Sequence variants of a minibinder against a DUF370 protein

The surface covered by this binder combines an exposed strand, a largely nonpolar patch of sheet and the flanking helices of a DUF370 domain-containing protein from Eubacteriales. All structures and binding outcomes here are computational predictions, not measurements.

Target sequence: MYLHLGQDVIVHTDSILGIYDMDTATWSKHTRAFMSAMERSGNVVPLFEDLPKSCILCEEGGVPTLYLSQLSTATLLKRSGQTIPE

Starting minibinder, 93 residues: GVQINIAIKPRGDQAEAQRRAEAKAAGLPPGIRVRLEPGNGNFISVTITADGDDDDAAATLLENADRIADVLALINPDFADLDRRVQRELRRA

Predicted structure:
């Protein structure tokens, strides 16, 4: 089962560990420090050049990847609840 | 104050993971609250709140990052491991 994160990026939902909500958090003045820490801690794939609305933490084959998406956490969760059996 | 919103994909039974995480979260110091709710798509929605002005609240969360990671590990230990790495880098900033 797949979840579209924006642009051409699609991940298996089983690969998703969690999603940080970057848009609605009240800690926004620390957001740039958090983003820098994320970049130092792992592989980061920015899907968007501006500040993201969500940060999706994935692990694929033991390799962590952090996706920075313009889609909100709420949008991603709604999409993930829409199952298409294969 | 500071509020962090995270959606975490649980390992194992969702209701059991939530109950264990809630019990562990009750041991956090005053001024930190963790709220867990079932989310769409088999996620647990986690809201972490710290009181005080923004700088004091952020410092409180960083000082307790290991305890918070222990709570998150009861939901998904792989997520908690990555979160610990991020929190360590925040302390260096």

The binder's first strand and the loop after it pair with the target through backbone hydrogen bonds to target Leu17, Ile19 and Asp21. Its third helix lies across the sheet and along the target helix bearing Phe34 and Met38, while its second helix meets target Lys29 and His30. Each variant carries mutations in the binder only, and is built on the current lead, initially this starting design, and compared with it.

Changing binder Val2 to Met and Asp55 to Tyr leaves predicted binding about the same. On the first strand, Met2 rests against target Thr26 and His30, where valine only grazed Thr26 and Trp27. The second helix loses its salt bridge to target Lys29, however, and binder Gln3 loses its hydrogen bonds to target Thr26. Gains and losses may cancel, and neither mutation is kept.

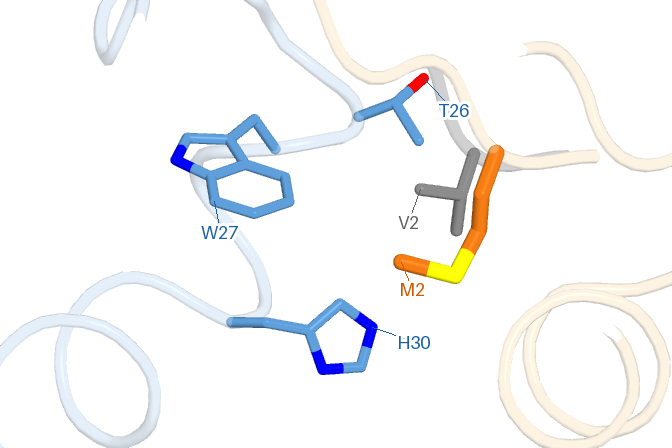
Binder Val2 to Met, with the old side chain in gray, the new one in orange, and target Thr26, Trp27 and His30 in blue. These views use one predicted model apiece and draw its polar contacts as dashes; a bond that most other predictions lack is treated as absent in the text.

Ala7 to Leu with Leu90 to Phe makes no appreciable difference in the calculation. Leu7 preserves the strand pairing and adds packing against target Ile19. In the third helix, Phe90 retains target Ala33 and Phe34 but gives up Ala37. The extra bulk seems to be accommodated without net benefit, so the starting design stays.

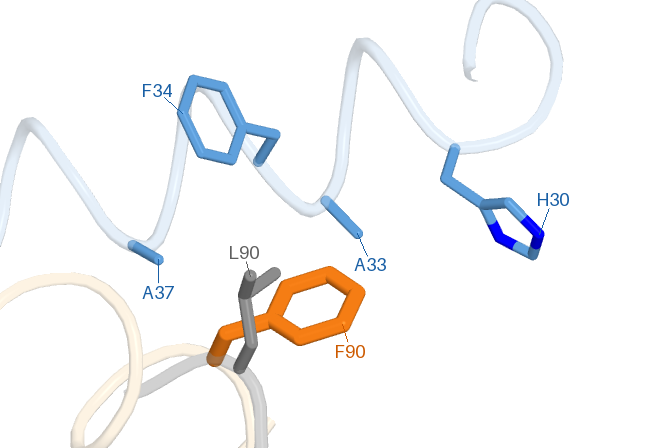
Binder Leu90 to Phe beside target His30, Ala33, Phe34 and Ala37.

Asp81 to Arg together with Ala93 to Gln is predicted to improve binding. Asp81, in the third helix, had no lasting partner, whereas arginine forms a salt bridge with target Glu59. At the binder's C terminus, alanine only brushed target Arg40; glutamine lies against it and hydrogen bonds to the backbone of target Ala33. Either charge pairing or longer reach could be responsible, and both mutations enter the current lead.

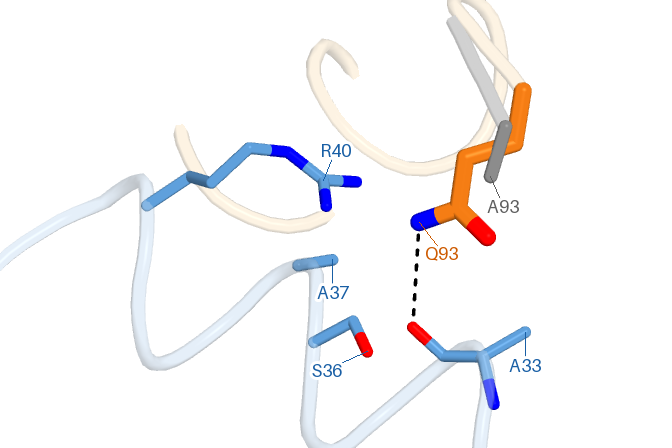
Binder Ala93 to Gln with target Ala33, Ser36, Ala37 and Arg40.

The combination of Ile4 to Val, Lys9 to Pro and Ile44 to Phe is computed to be roughly neutral. Val4 meets target Trp27 as isoleucine did, and position 44, on the third strand, stays out of the interface. Proline, which has no amide hydrogen, trades the loop's hydrogen bonds to target Thr13 and Leu17 for packing against Leu17. The exchange appears tolerable but is not carried forward.

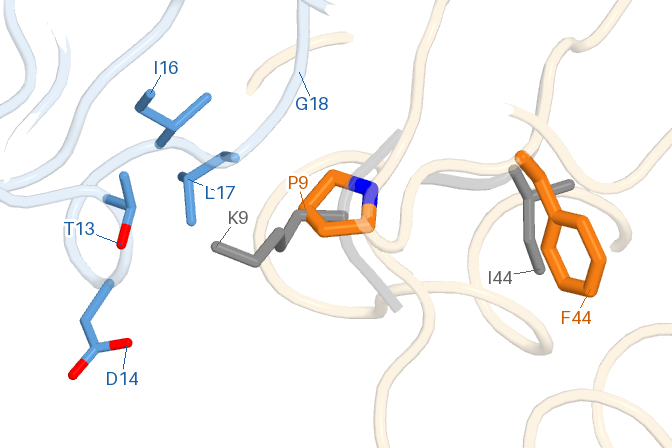
Binder Lys9 to Pro and Ile44 to Phe, shown with target Thr13, Ile16 and Leu17.

Mutating Ile4 to Asn, Leu82 to Trp and Val86 to Gln is predicted to stabilize the complex. From the third helix, Leu82 reached target Leu57 and Pro64; the broad indole also covers target Tyr20, Met38 and Leu66. Meanwhile Asn4 lets go of target Trp27, and Gln86 keeps target Phe34 but loses Met38. The wider nonpolar coverage may outweigh those losses, though no mutation is tested alone. All three pass into the current lead.

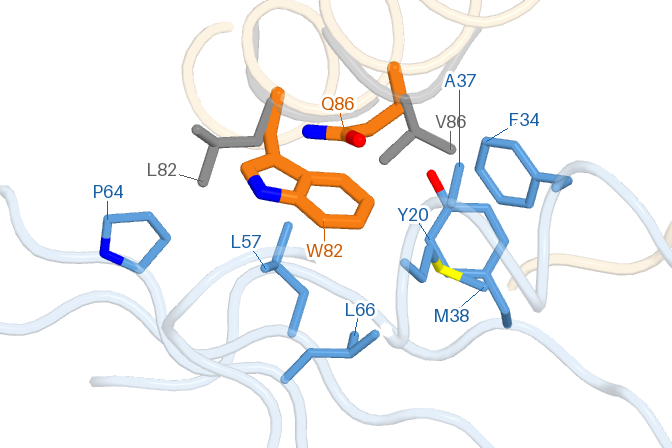
Binder Leu82 to Trp and Val86 to Gln among target Tyr20, Phe34, Met38, Leu57, Pro64 and Leu66.

Ala7 to Thr with Arg11 to Val is predicted to diminish binding. Like alanine, Thr7 pairs with the backbone of target Ile19 and leans on Leu77. In the following loop, Val11 gives up arginine's faint contacts with target Asp14 and Leu17, and binder Phe43 also parts from target Ile19. These small changes do not clearly explain the decline, and the variant is set aside.

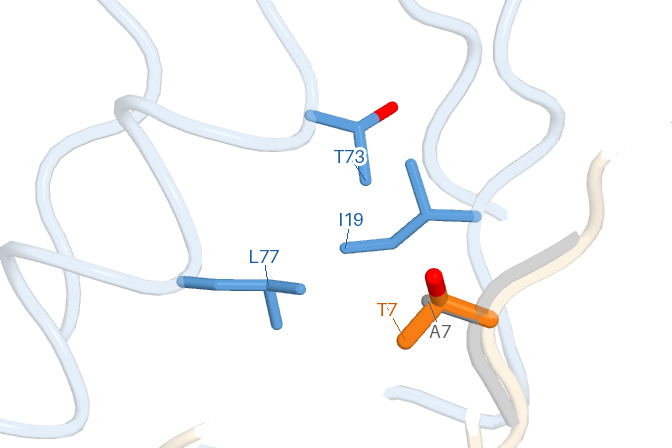
Binder Ala7 to Thr near target Ile19, Thr73 and Leu77.

The variant carrying Val2 to Ile, Lys9 to Glu and Phe79 to Asp is strongly disfavored by the calculation. No reliable binding arrangement emerges, so its contacts cannot be described. In the current lead, Val2 touches target Thr26, Lys9 hydrogen bonds to target Thr13 and Leu17, and Phe79 reaches from the third helix over target Leu17, Gly18, Tyr20 and Leu57. Burying a carboxylate in place of that ring would probably be costly, but the other mutations may share the blame. None is kept.

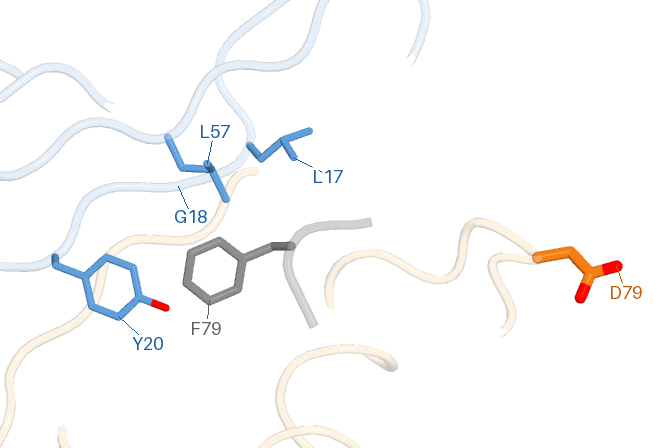
Binder Phe79 to Asp, with the variant laid onto the earlier design's pose, beside target Leu17, Gly18, Tyr20 and Leu57.

With Asn5 to Arg and Gln86 to Met, predicted binding is essentially unchanged. Arg5 maintains the first strand's backbone pairing with target Asp21 but replaces hydrogen bonds to target Thr24 with packing. Met86 contacts target Tyr20 and Met38 instead of Phe34. This looks like an exchange of comparable contacts, and the current lead stands.

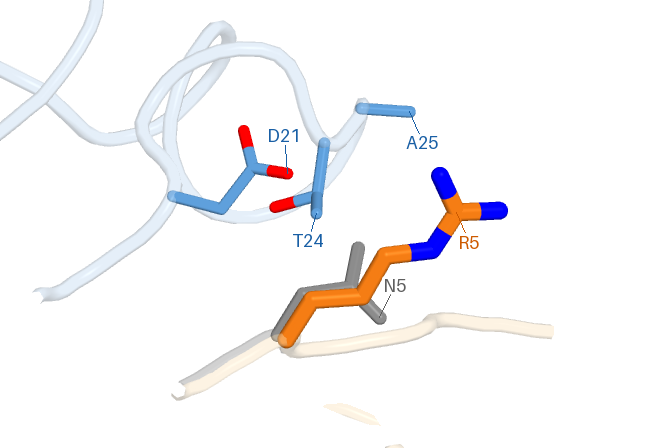
Binder Asn5 to Arg next to target Asp21, Thr24 and Ala25.

Asn4 to Thr with Gln86 to Val is predicted to boost binding. Position 4 goes from glancing contacts to no persistent ones. The restored valine touches target Phe34, Ala37 and Met38, where glutamine engaged only Phe34, and binder Trp82 now extends to target Ser41 and Gly42. A compact nonpolar side chain plausibly suits this helix face better than an amide, although Thr4 could contribute indirectly. Both mutations are kept.

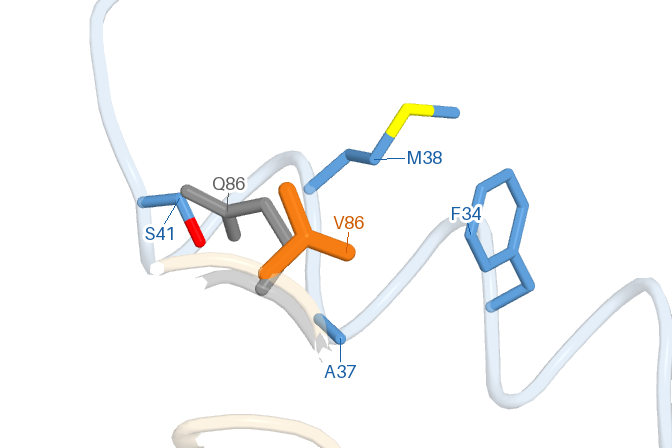
Binder Gln86 to Val facing target Phe34, Ala37, Met38 and Ser41.

Ala58 to Tyr combined with Val86 to Glu is predicted to destabilize the complex severely. On the second helix, Tyr58 sits against target His30 just as alanine did. Glu86 hydrogen bonds to target Ser41 and the Met38 backbone but leaves Phe34 and Ala37, and binder Trp82 loses its packing with target Tyr20, Met38 and Ser41. A charge in this nonpolar cluster may cost more than the new polar contacts repay, though tyrosine's bulk could also matter. The current lead is retained.

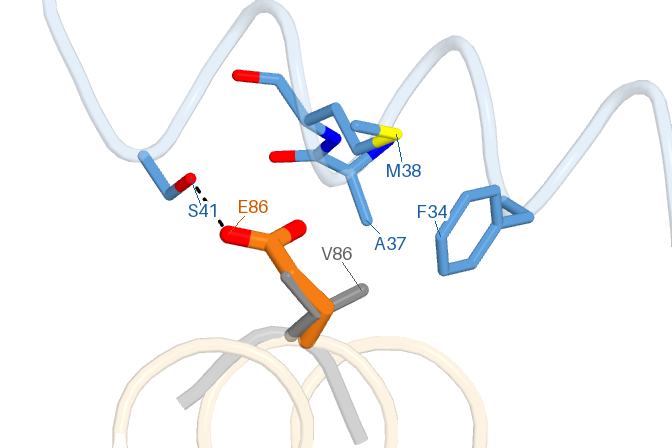
Binder Val86 to Glu alongside target Phe34, Ala37, Met38 and Ser41.

Two mutations in the third helix, Arg85 to Lys and Leu90 to Ser, are together predicted to impair binding. Lysine keeps the hydrogen bond to the backbone of target Ser41 but not arginine's packing there. Serine only skims target Ala33, Phe34 and Ala37, which leucine covered, and binder Asp55 loses its links to target Lys29 and His30. A small polar residue seems a poor match for this patch, and both mutations are dropped.

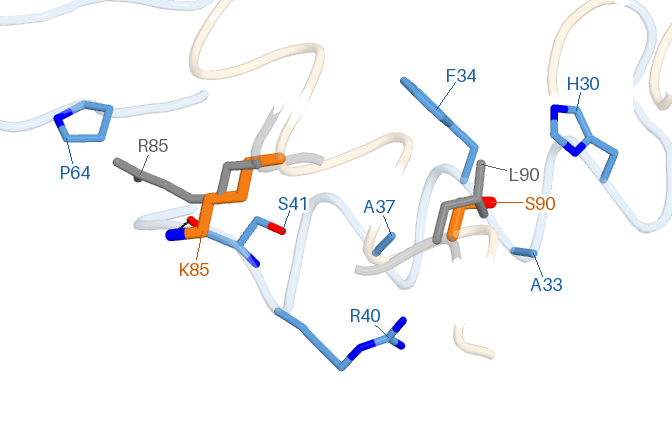
Binder Leu90 to Ser and Arg85 to Lys with target Ala33, Phe34, Ala37 and Ser41.

Ile6 to Tyr with Leu90 to Met is disfavored by the calculation. Each new side chain keeps the old partners: target Tyr20 for position 6 on the first strand, and target Ala33, Phe34 and Ala37 for position 90. The only loss is between binder Trp82 and target Met38, so the contacts explain little. Shape may matter here, and the variant goes no further.

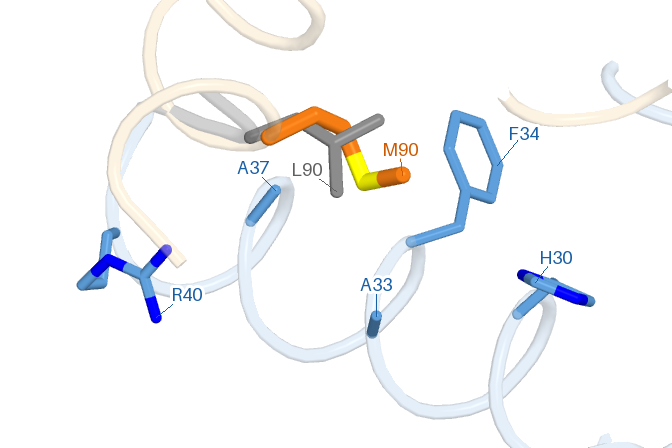
Binder Leu90 to Met near target Ala33, Phe34, Ala37 and Arg40.

Pairing Ala7 to Leu with Gly41 to Glu is predicted to diminish binding. Leucine adds packing with target Ile19 and Thr73, while Glu41, in a binder loop, loses glycine's light contacts with target Leu77, Ser80 and Gly81. Binder Trp82 also stops packing against target Tyr20 and Leu66. Since Leu7 appeared in a neutral variant earlier, losing the flexible glycine is a reasonable suspect, although the backgrounds differ. Neither mutation is adopted.

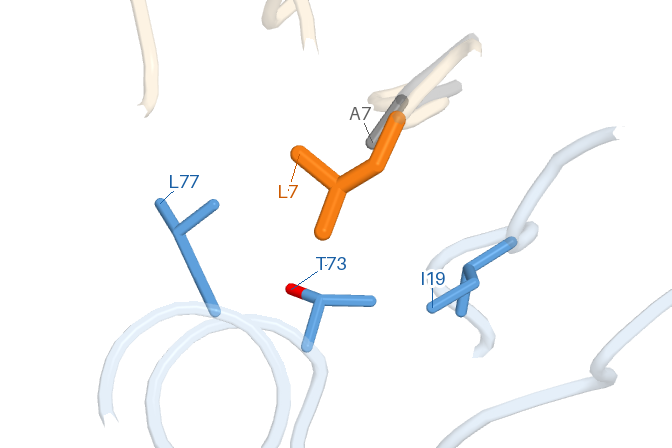
Binder Ala7 to Leu beside target Ile19, Thr73 and Leu77.

Trp82 to Leu together with Asp83 to Tyr is predicted to destabilize the complex. Leucine holds on to target Leu57 and Pro64 only, giving up the hydrogen bond to Tyr20 and the packing against Tyr20, Met38, Ser41, Gly42 and Leu66. Next door in the helix, position 83 merely grazes target Tyr20 with either side chain. The result fits the idea that this hollow prefers a large ring, and Trp82 stays in the unchanged current lead.

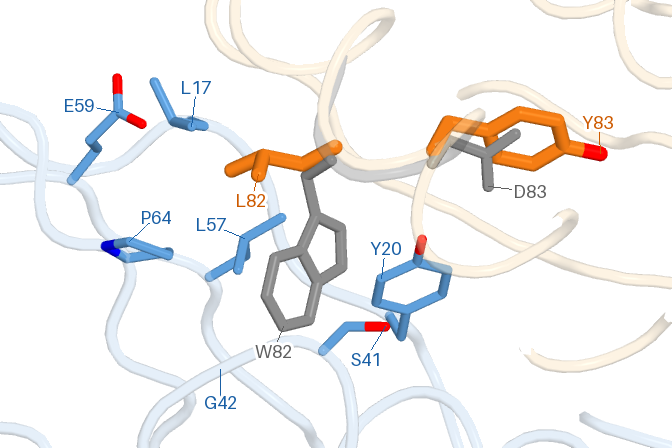
Binder Trp82 to Leu and Asp83 to Tyr among target Tyr20, Ser41, Gly42, Leu57 and Pro64.

Ala7 to Ser and Asn40 to Glu leave predicted binding much as it was. Serine preserves the backbone bond to target Ile19 and the contact with Leu77, and Glu40, on the second strand, lies against target Leu77 as asparagine did. With the same partners on both counts, the current lead remains in place.

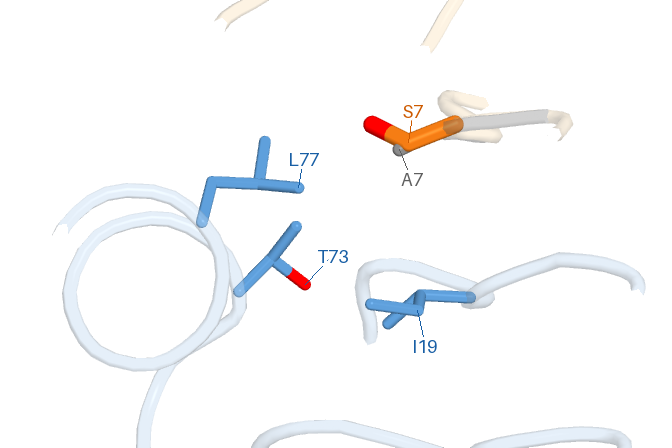
Binder Ala7 to Ser with target Ile19, Thr73 and Leu77.

Ile6 to Phe with Asn76 to Met is predicted to impair binding greatly. Phe6 still meets target Tyr20, and Met76 turns a loop's slight contact with target Leu17 into real packing, but the binder shifts on the target. Binder Asn5, Asn40 and Phe43 lose their packing against target Asp21, Leu77 and Ile19 respectively, while new hydrogen bonds form to target Thr24 and Gly81. Added bulk at either position may push the binder out of its seat, and the variant is discarded.

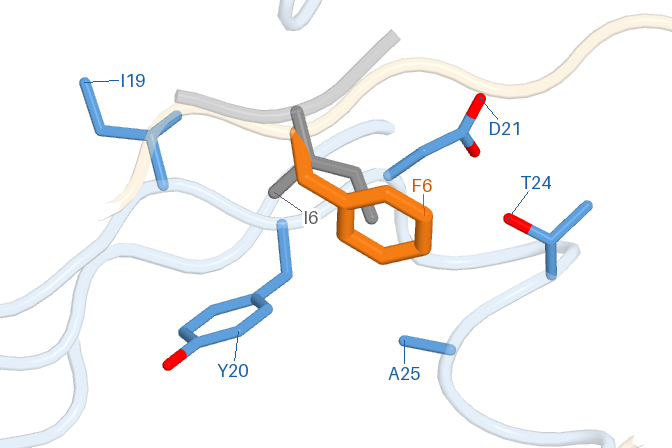
Binder Ile6 to Phe, with the old binder laid onto the new pose, near target Ile19, Tyr20, Asp21 and Thr24.

The best design of the series differs from the start by Ile4 to Thr, Asp81 to Arg, Leu82 to Trp and Ala93 to Gln, with position 86 back at valine. It is predicted to bind far better than the starting design, through a confidently modelled interface.

Final sequence: GVQTNIAIKPRGDQAEAQRRAEAKAAGLPPGIRVRLEPGNGNFISVTITADGDDDDAAATLLENADRIADVLALINPDFARWDRRVQRELRRQ

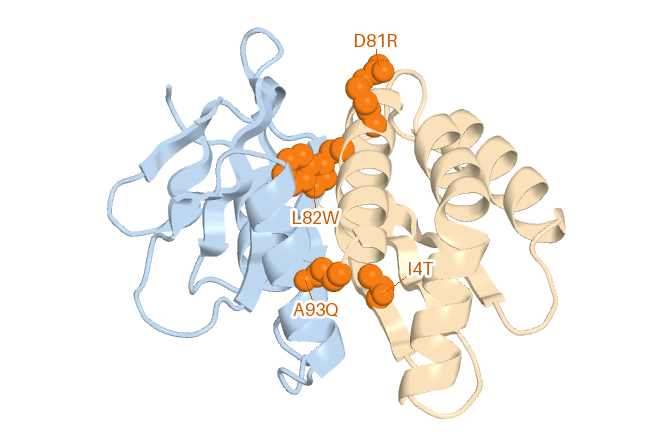
The whole final complex, with the target in pale blue, the binder in pale orange and the side chains that differ from the start as orange spheres.

Against this target, the predictions favor a binder that pairs its backbone with the exposed strand from target Leu17 to Asp21 and lays a nonpolar helix face over the neighbouring sheet and helix. On that face they favor Phe79 over target Leu17 and Tyr20, the large ring of Trp82 among target Tyr20, Met38, Leu57 and Pro64, a compact valine at 86, and leucine at 90 against target Ala33, Phe34 and Ala37. On the binder's strand, isoleucine is preferred at position 6, and nothing tried at position 7 improves on alanine.

Polar side chains fit best at the rim, where binder Asp55 meets target Lys29, Arg85 meets target Ser41, and Glu89 and Gln93 meet target Arg40. Binder Arg81 arrives in a favored variant, but its salt bridge to target Glu59 does not persist in the final model. Bearing in mind that every mutation is tested alongside others, the calculations argue against acidic residues at binder positions 79 and 86, aromatic rings at 6, a smaller side chain at 82 and a small polar one at 90.